Biochemist: Which surface of the target, a bacterial MaoC family dehydratase, does this 72-residue minibinder cover?

The target sequence: MAARFFDNIAALAEQIGQPLGHSAWMTIDQARITAFANATDDRQWIHVDEARARAESPFGAPVAHGFLTLSLLPRLTGEVFHVAGITTRINYGLDRLRFIAPVVVDSRVSAAVTLSAIDDRGDGRYLVRTAVTVEIEGGDKPALLADSLTLYIE

The starting binder: GKVKILTYDELMAFLEESKPAIKKMNFAEKNALFAKVVASEPEPIEDDDEYDALNQAIIDAFGPQYQPFLDW

Here is the predicted structure of the unmutated complex.
Amino acid sequence: MAARFFDNIAALAEQIGQPLGHSAWMTIDQARITAFANATDDRQWIHVDEARARAESPFGAPVAHGFLTLSLLPRLTGEVFHVAGITTRINYGLDRLRFIAPVVVDSRVSAAVTLSAIDDRGDGRYLVRTAVTVEIEGGDKPALLADSLTLYIE
Amino acid sequence: GKVKILTYDELMAFLEESKPAIKKMNFAEKNALFAKVVASEPEPIEDDDEYDALNQAIIDAFGPQYQPFLDW
């Protein structure tokens, strides 16, 4: 997916309420899931025990941690749009996050981004609010919904 | 494929009504039904008490061994 480029915050603001696009699809393989499990010490069998998950899990296969999927947002949303003239971007946080559906191993995910609002904080600082849906290829439900907050400093 | 999304009230009624039958199901039957119940859940439930009640009703019906599948 080709990223959208905006000359400045004012240009971006023209898209408030509008979809900005989708990231490319990313495959969530077992190596990534196991690496995340090891990094977070969350090695529950539903994530890392491939044989047991395929035999005993109601999901039929290993699944990614919800937090693994969340952790991809900077990478995925960074593929969607860029604003020129920005010195610093700060991961400010989230207003809301809901985990909806598990990501079964070897599924592909993509972030769909809608621009919700831009709050002028003064001194060249803008709080950019995006509604992010992480879609699962072929799935009926998204993996997660997030109201993401990024502070843009000119 | 499409899965029918149920309202909170529909899911709670289903779980209450189906609990005796679920308790008699074998492992494969419970897994298949659990997957359908989870897939049928509505969009995020904003009421925290309803969210907690639904998850508890699922565990009450399916048993505590299903807790990990709500905490992925």

Structural biologist: It covers a largely hydrophobic patch that includes the target's Trp45, Ile46, Pro58, Phe59, Ile100 and Pro102, bordered by charged residues such as Glu56, Arg98 and Lys141. Nothing here is measured; the structures and all effects on binding are computed.

Biochemist: What does F27L do, in the binder's second helix?

Structural biologist: Predicted affinity is higher, and the swap is carried forward. Leucine lies against the target's Glu56 just as phenylalanine does, so the contacts don't explain the gain.

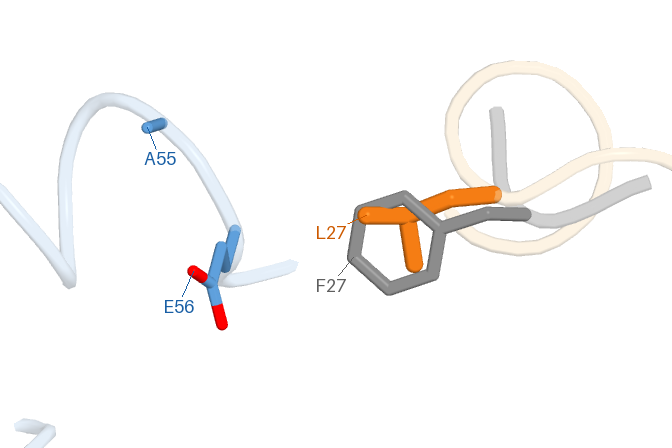
F27L beside target Ala55 and Glu56, with the old side chain gray, the new one orange and target residues blue. Each close-up shows one of several predicted models, with close polar atoms joined by dashes; the text goes by what most predictions agree on, which may be fewer bonds.

Biochemist: And W72Q, at the binder's C-terminus?

Structural biologist: The calculation disfavors it. Tryptophan touches the target's Phe59, Gly66 and Phe99 through Pro102. Glutamine keeps only Pro102 and the backbone hydrogen bond to Gly66. New contacts elsewhere, binder Asp48 with target Arg98 and binder Tyr66 with target Pro58, apparently cannot replace the broad indole ring.

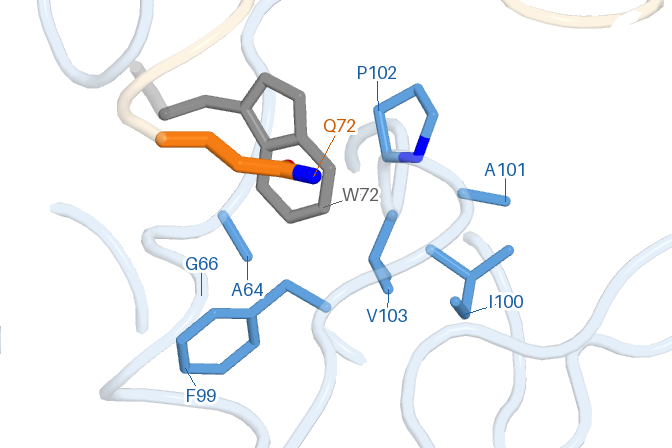
W72Q with target Gly66 and Phe99 through Val103.

Biochemist: What about F69P, in the fourth helix?

Structural biologist: It is a large predicted loss. Phe69 nestles among the target's Trp45, Ile46, Ser57, Pro58 and Phe59, whereas the proline candidate cannot be placed reliably. Proline removes the aromatic ring and may also distort the helix.

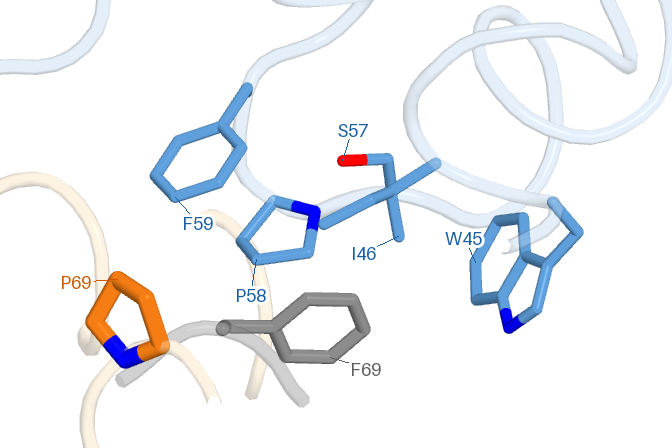
F69P laid onto the earlier design's pose, with target Trp45, Ile46, Pro58 and Phe59.

Biochemist: How does P68V fare, next door?

Structural biologist: It is predicted to boost binding and joins Leu27 in the best design so far. Proline only grazes the target's Gln44 and Ile46, while valine rests against both, probably because its branched side chain fills the space better.

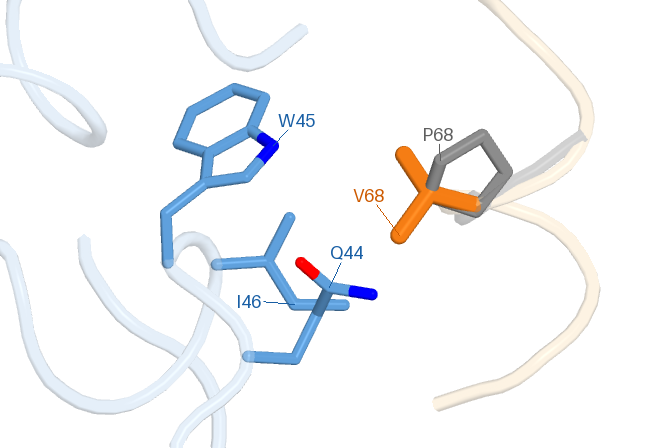
P68V with target Gln44, Trp45 and Ile46.

Biochemist: What happens with F34L, in the second helix?

Structural biologist: Predicted affinity is far lower. Phe34 sits on the target's Pro58, and with leucine no trustworthy binding mode emerges. Aromatic faces pair well with proline rings, which leucine may be unable to imitate.

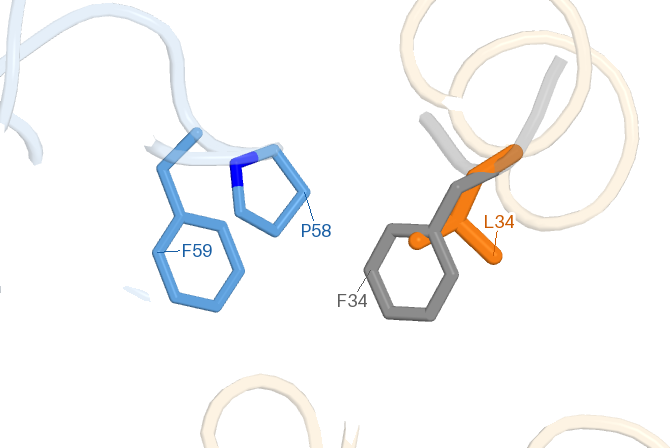
F34L with target Pro58 and Phe59.

Biochemist: And F69H?

Structural biologist: It is strongly disfavored by the calculation, and the binder's placement becomes uncertain. Histidine is aromatic, but smaller and more polar than phenylalanine, likely a poor match for the target's Trp45, Ile46 and Phe59.

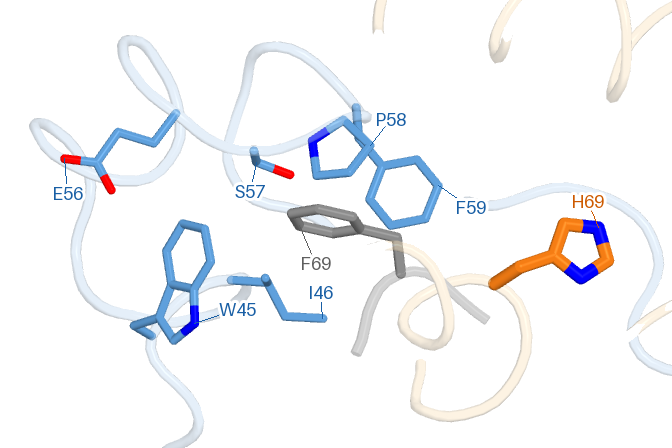
F69H with target Trp45, Ile46 and Glu56 through Phe59.

Biochemist: What about histidine at the terminus, W72H?

Structural biologist: The predicted effect is strongly negative. Tryptophan spans the target's Phe59 and Pro102, but this candidate has no dependable pose. A single polar ring presumably covers too little of that surface.

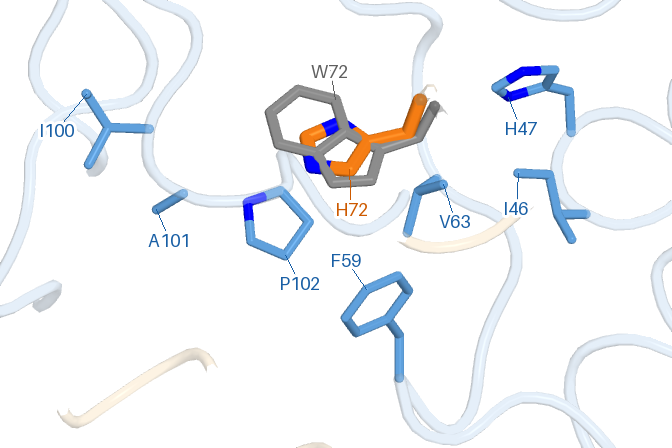
W72H with target Ile46, Phe59, Ile100 and Pro102.

Biochemist: What does I45E do, in the loop after the second helix?

Structural biologist: It is predicted to diminish binding. The backbone of Ile45 hydrogen-bonds to the target's Arg98; glutamate makes no lasting contact, and binder Glu46 loses its salt bridge to that arginine too. Another charge may unsettle this already acidic loop.

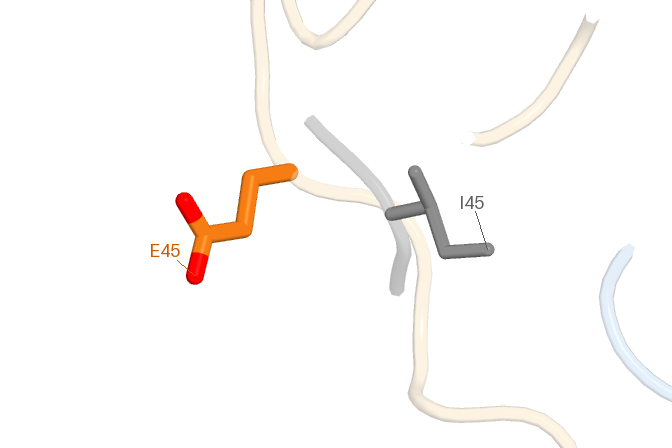
I45E, with the old binder laid onto the new pose and no target residue close enough to draw.

Biochemist: And E43D, in the same loop?

Structural biologist: This is a predicted gain, so Asp43 is kept alongside Leu27 and Val68. Both acids touch the target's Ile100 and Lys141, but aspartate adds a salt bridge to the lysine. The shorter chain seems to position the charge better.

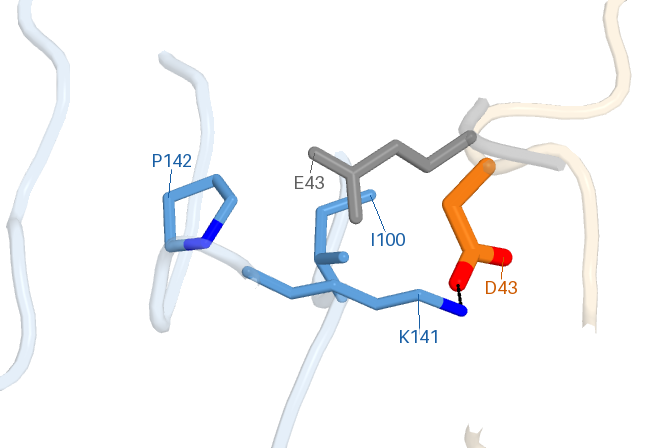
E43D with target Ile100, Lys141 and Pro142.

Biochemist: How does F69H fare with Asp43 in place?

Structural biologist: Again predicted affinity is much lower, and no reliable pose remains. The added salt bridge apparently cannot compensate for losing phenylalanine's hydrophobic contacts.

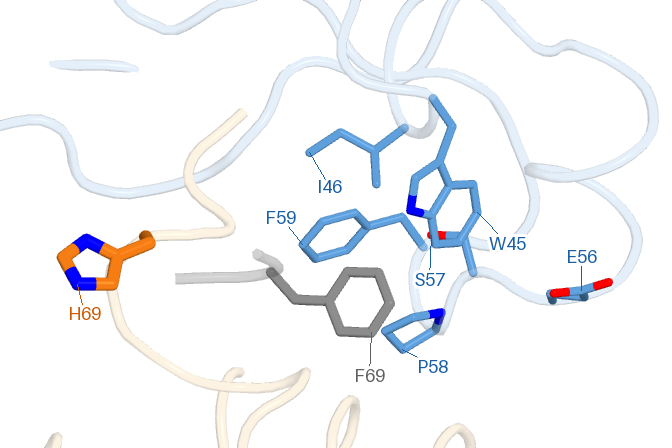
F69H laid onto the earlier design's pose, with target Trp45, Ile46, Pro58 and Phe59.

Biochemist: What about F34M?

Structural biologist: The calculation strongly disfavors it. Methionine still reaches the target's Pro58, so the contacts alone don't account for this. A flexible chain may be a poor substitute for a flat ring.

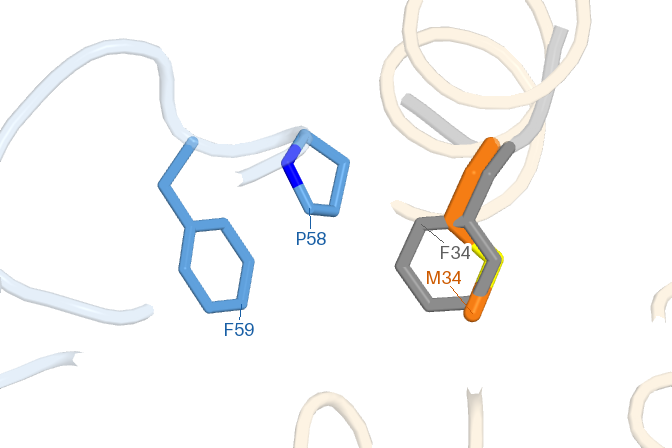
F34M with target Pro58 and Phe59.

Biochemist: And W72Q, now on the best design so far?

Structural biologist: This time the predicted loss is large. Of tryptophan's target partners, glutamine retains only Pro102, losing even the hydrogen bond to Gly66. Binder Phe34 picks up the target's Phe59, which does not rescue the candidate.

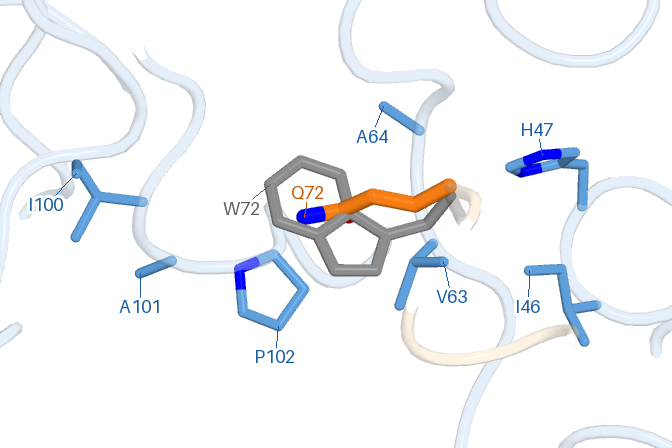
W72Q with target Ile46, Val63, Ile100 and Pro102.

Biochemist: What does D43H do?

Structural biologist: Its predicted effect is negative. Histidine keeps the target's Ile100 and Lys141 and adds Pro142, but the salt bridge to Lys141 disappears, as does the one from binder Glu46 to target Arg98. Charge pairing seems to matter more here than extra contact.

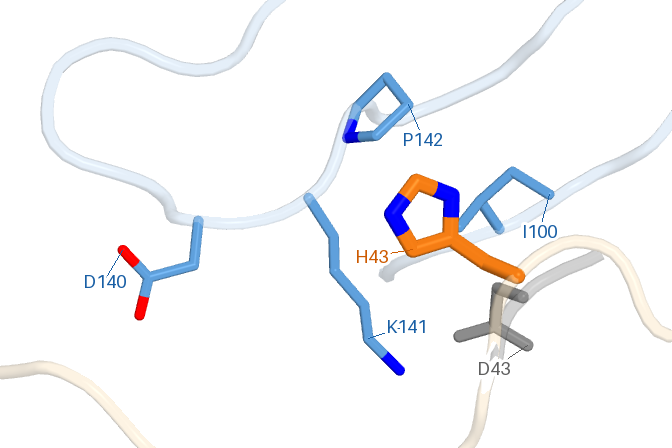
D43H with target Ile100, Asp140, Lys141 and Pro142.

Biochemist: And Y51F, in the third helix?

Structural biologist: Predicted affinity is essentially unchanged, and tyrosine stays. It merely brushes the target's Arg98, and phenylalanine makes no consistent contact, so the hydroxyl probably contributes little.

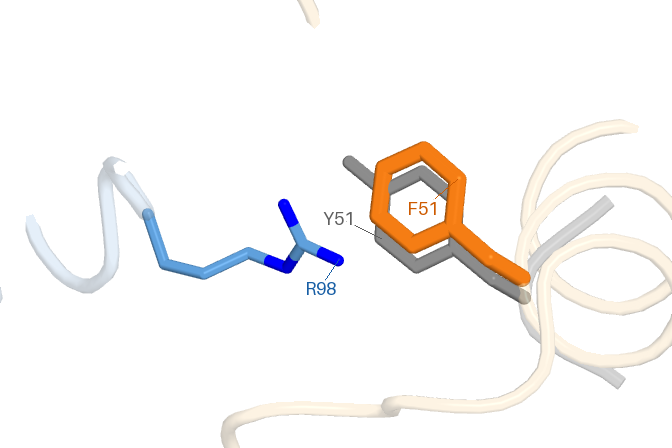
Y51F with target Arg98.

Biochemist: How about N31W, in the second helix?

Structural biologist: It is predicted to diminish binding sharply. Asn31 hydrogen-bonds to the backbone of the target's Glu56 and touches Pro58. With tryptophan the complex cannot be modelled convincingly, perhaps because the rigid bulk doesn't fit there.

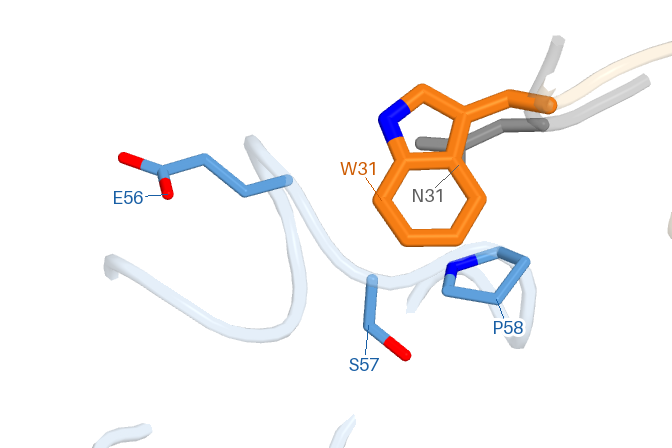
N31W with target Glu56, Ser57 and Pro58.

Biochemist: What happens with W72N?

Structural biologist: Predicted affinity is far lower. Asparagine preserves the backbone bond to the target's Gly66 but none of tryptophan's packing, while the target's Arg98 trades binder Glu46 for Asp48 as its salt-bridge partner. That suggests the backbone bond is insufficient without the indole.

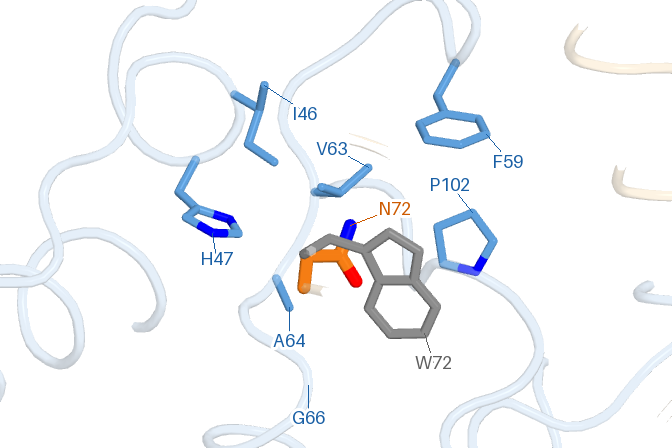
W72N with target Phe59, Gly66 and Pro102.

Biochemist: And N31R?

Structural biologist: It is disfavored by the calculation. Arginine keeps asparagine's hydrogen bond and lies along the target's Glu56, Ser57 and Pro58, and binder Lys2 gains a salt bridge to target Asp140. However, binder Leu27 loses contact with Glu56, so the longer chain may crowd out its neighbor.

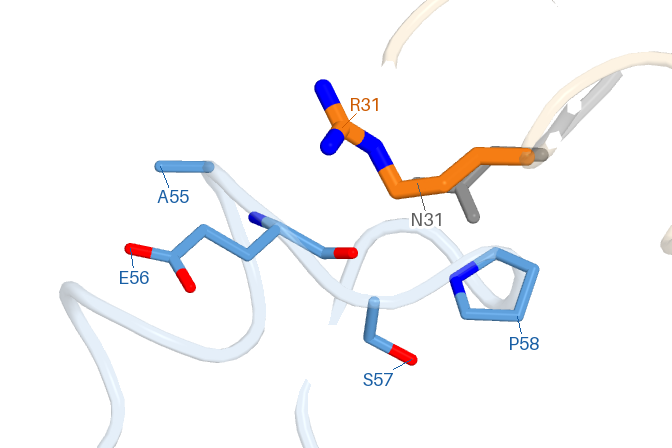
N31R with target Ala55 through Pro58.

Biochemist: What does F34I do?

Structural biologist: It brings a large predicted loss, although isoleucine still touches the target's Pro58. Taken with leucine and methionine, this implies that the position needs the ring as well as hydrophobicity.

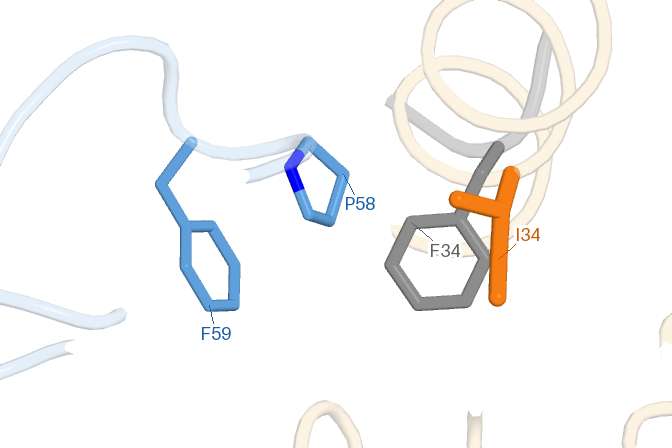
F34I with target Pro58 and Phe59.

Biochemist: And V68F?

Structural biologist: The predicted effect is strongly negative. Phenylalanine adds the target's Trp45 to valine's partners, Gln44 and Ile46, but binder Phe69 loses target Ser57, and binder Asp43 no longer packs against target Lys141. The larger ring may push the binder out of position.

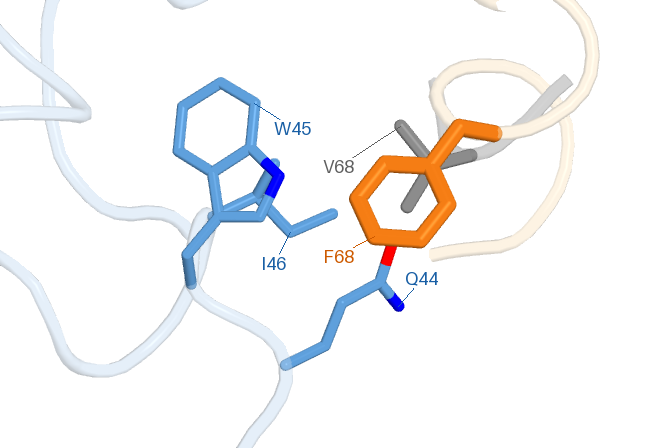
V68F with target Gln44, Trp45 and Ile46.

Biochemist: Which design comes out best overall?

Structural biologist: F27L+E43D+P68V, with a confidently modelled interface and much higher predicted affinity than the start.

Its sequence: GKVKILTYDELMAFLEESKPAIKKMNLAEKNALFAKVVASEPDPIEDDDEYDALNQAIIDAFGPQYQVFLDW

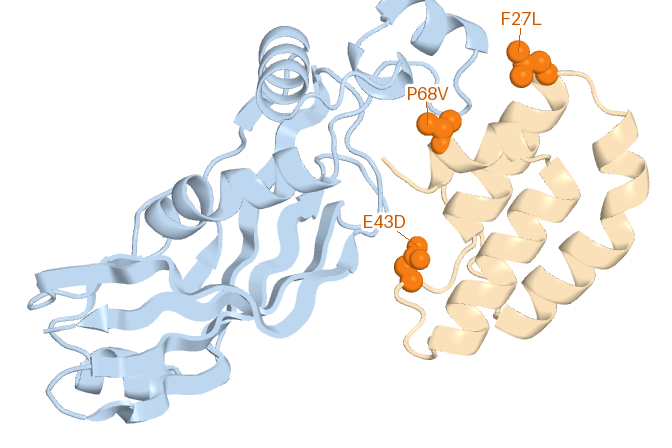
The final complex, target pale blue and binder pale orange, with the side chains changed by F27L+E43D+P68V as orange spheres.

Biochemist: So what does this target want from a binder?

Structural biologist: The predictions favor three aromatic anchors on the binder: Phe34 on the target's Pro58, Phe69 among Trp45, Ile46, Pro58 and Phe59, and Trp72 across Phe59, Gly66 and Phe99 through Pro102. Around them, they favor modest side chains: Leu27 against the target's Glu56, Asn31 bonding to that residue's backbone, and Val68 against Gln44 and Ile46. In the binder's loop, they favor well-placed acids, Asp43 for the target's Lys141 and Glu46 for its Arg96 and Arg98, with Ile45 retained between them.

They disfavor smaller, polar or aliphatic replacements for the anchors, bulky side chains at binder positions 31 and 68, losing the acid at 43 and adding one at 45. Extra contacts bring no predicted gain in the candidates that give up existing ones to make them.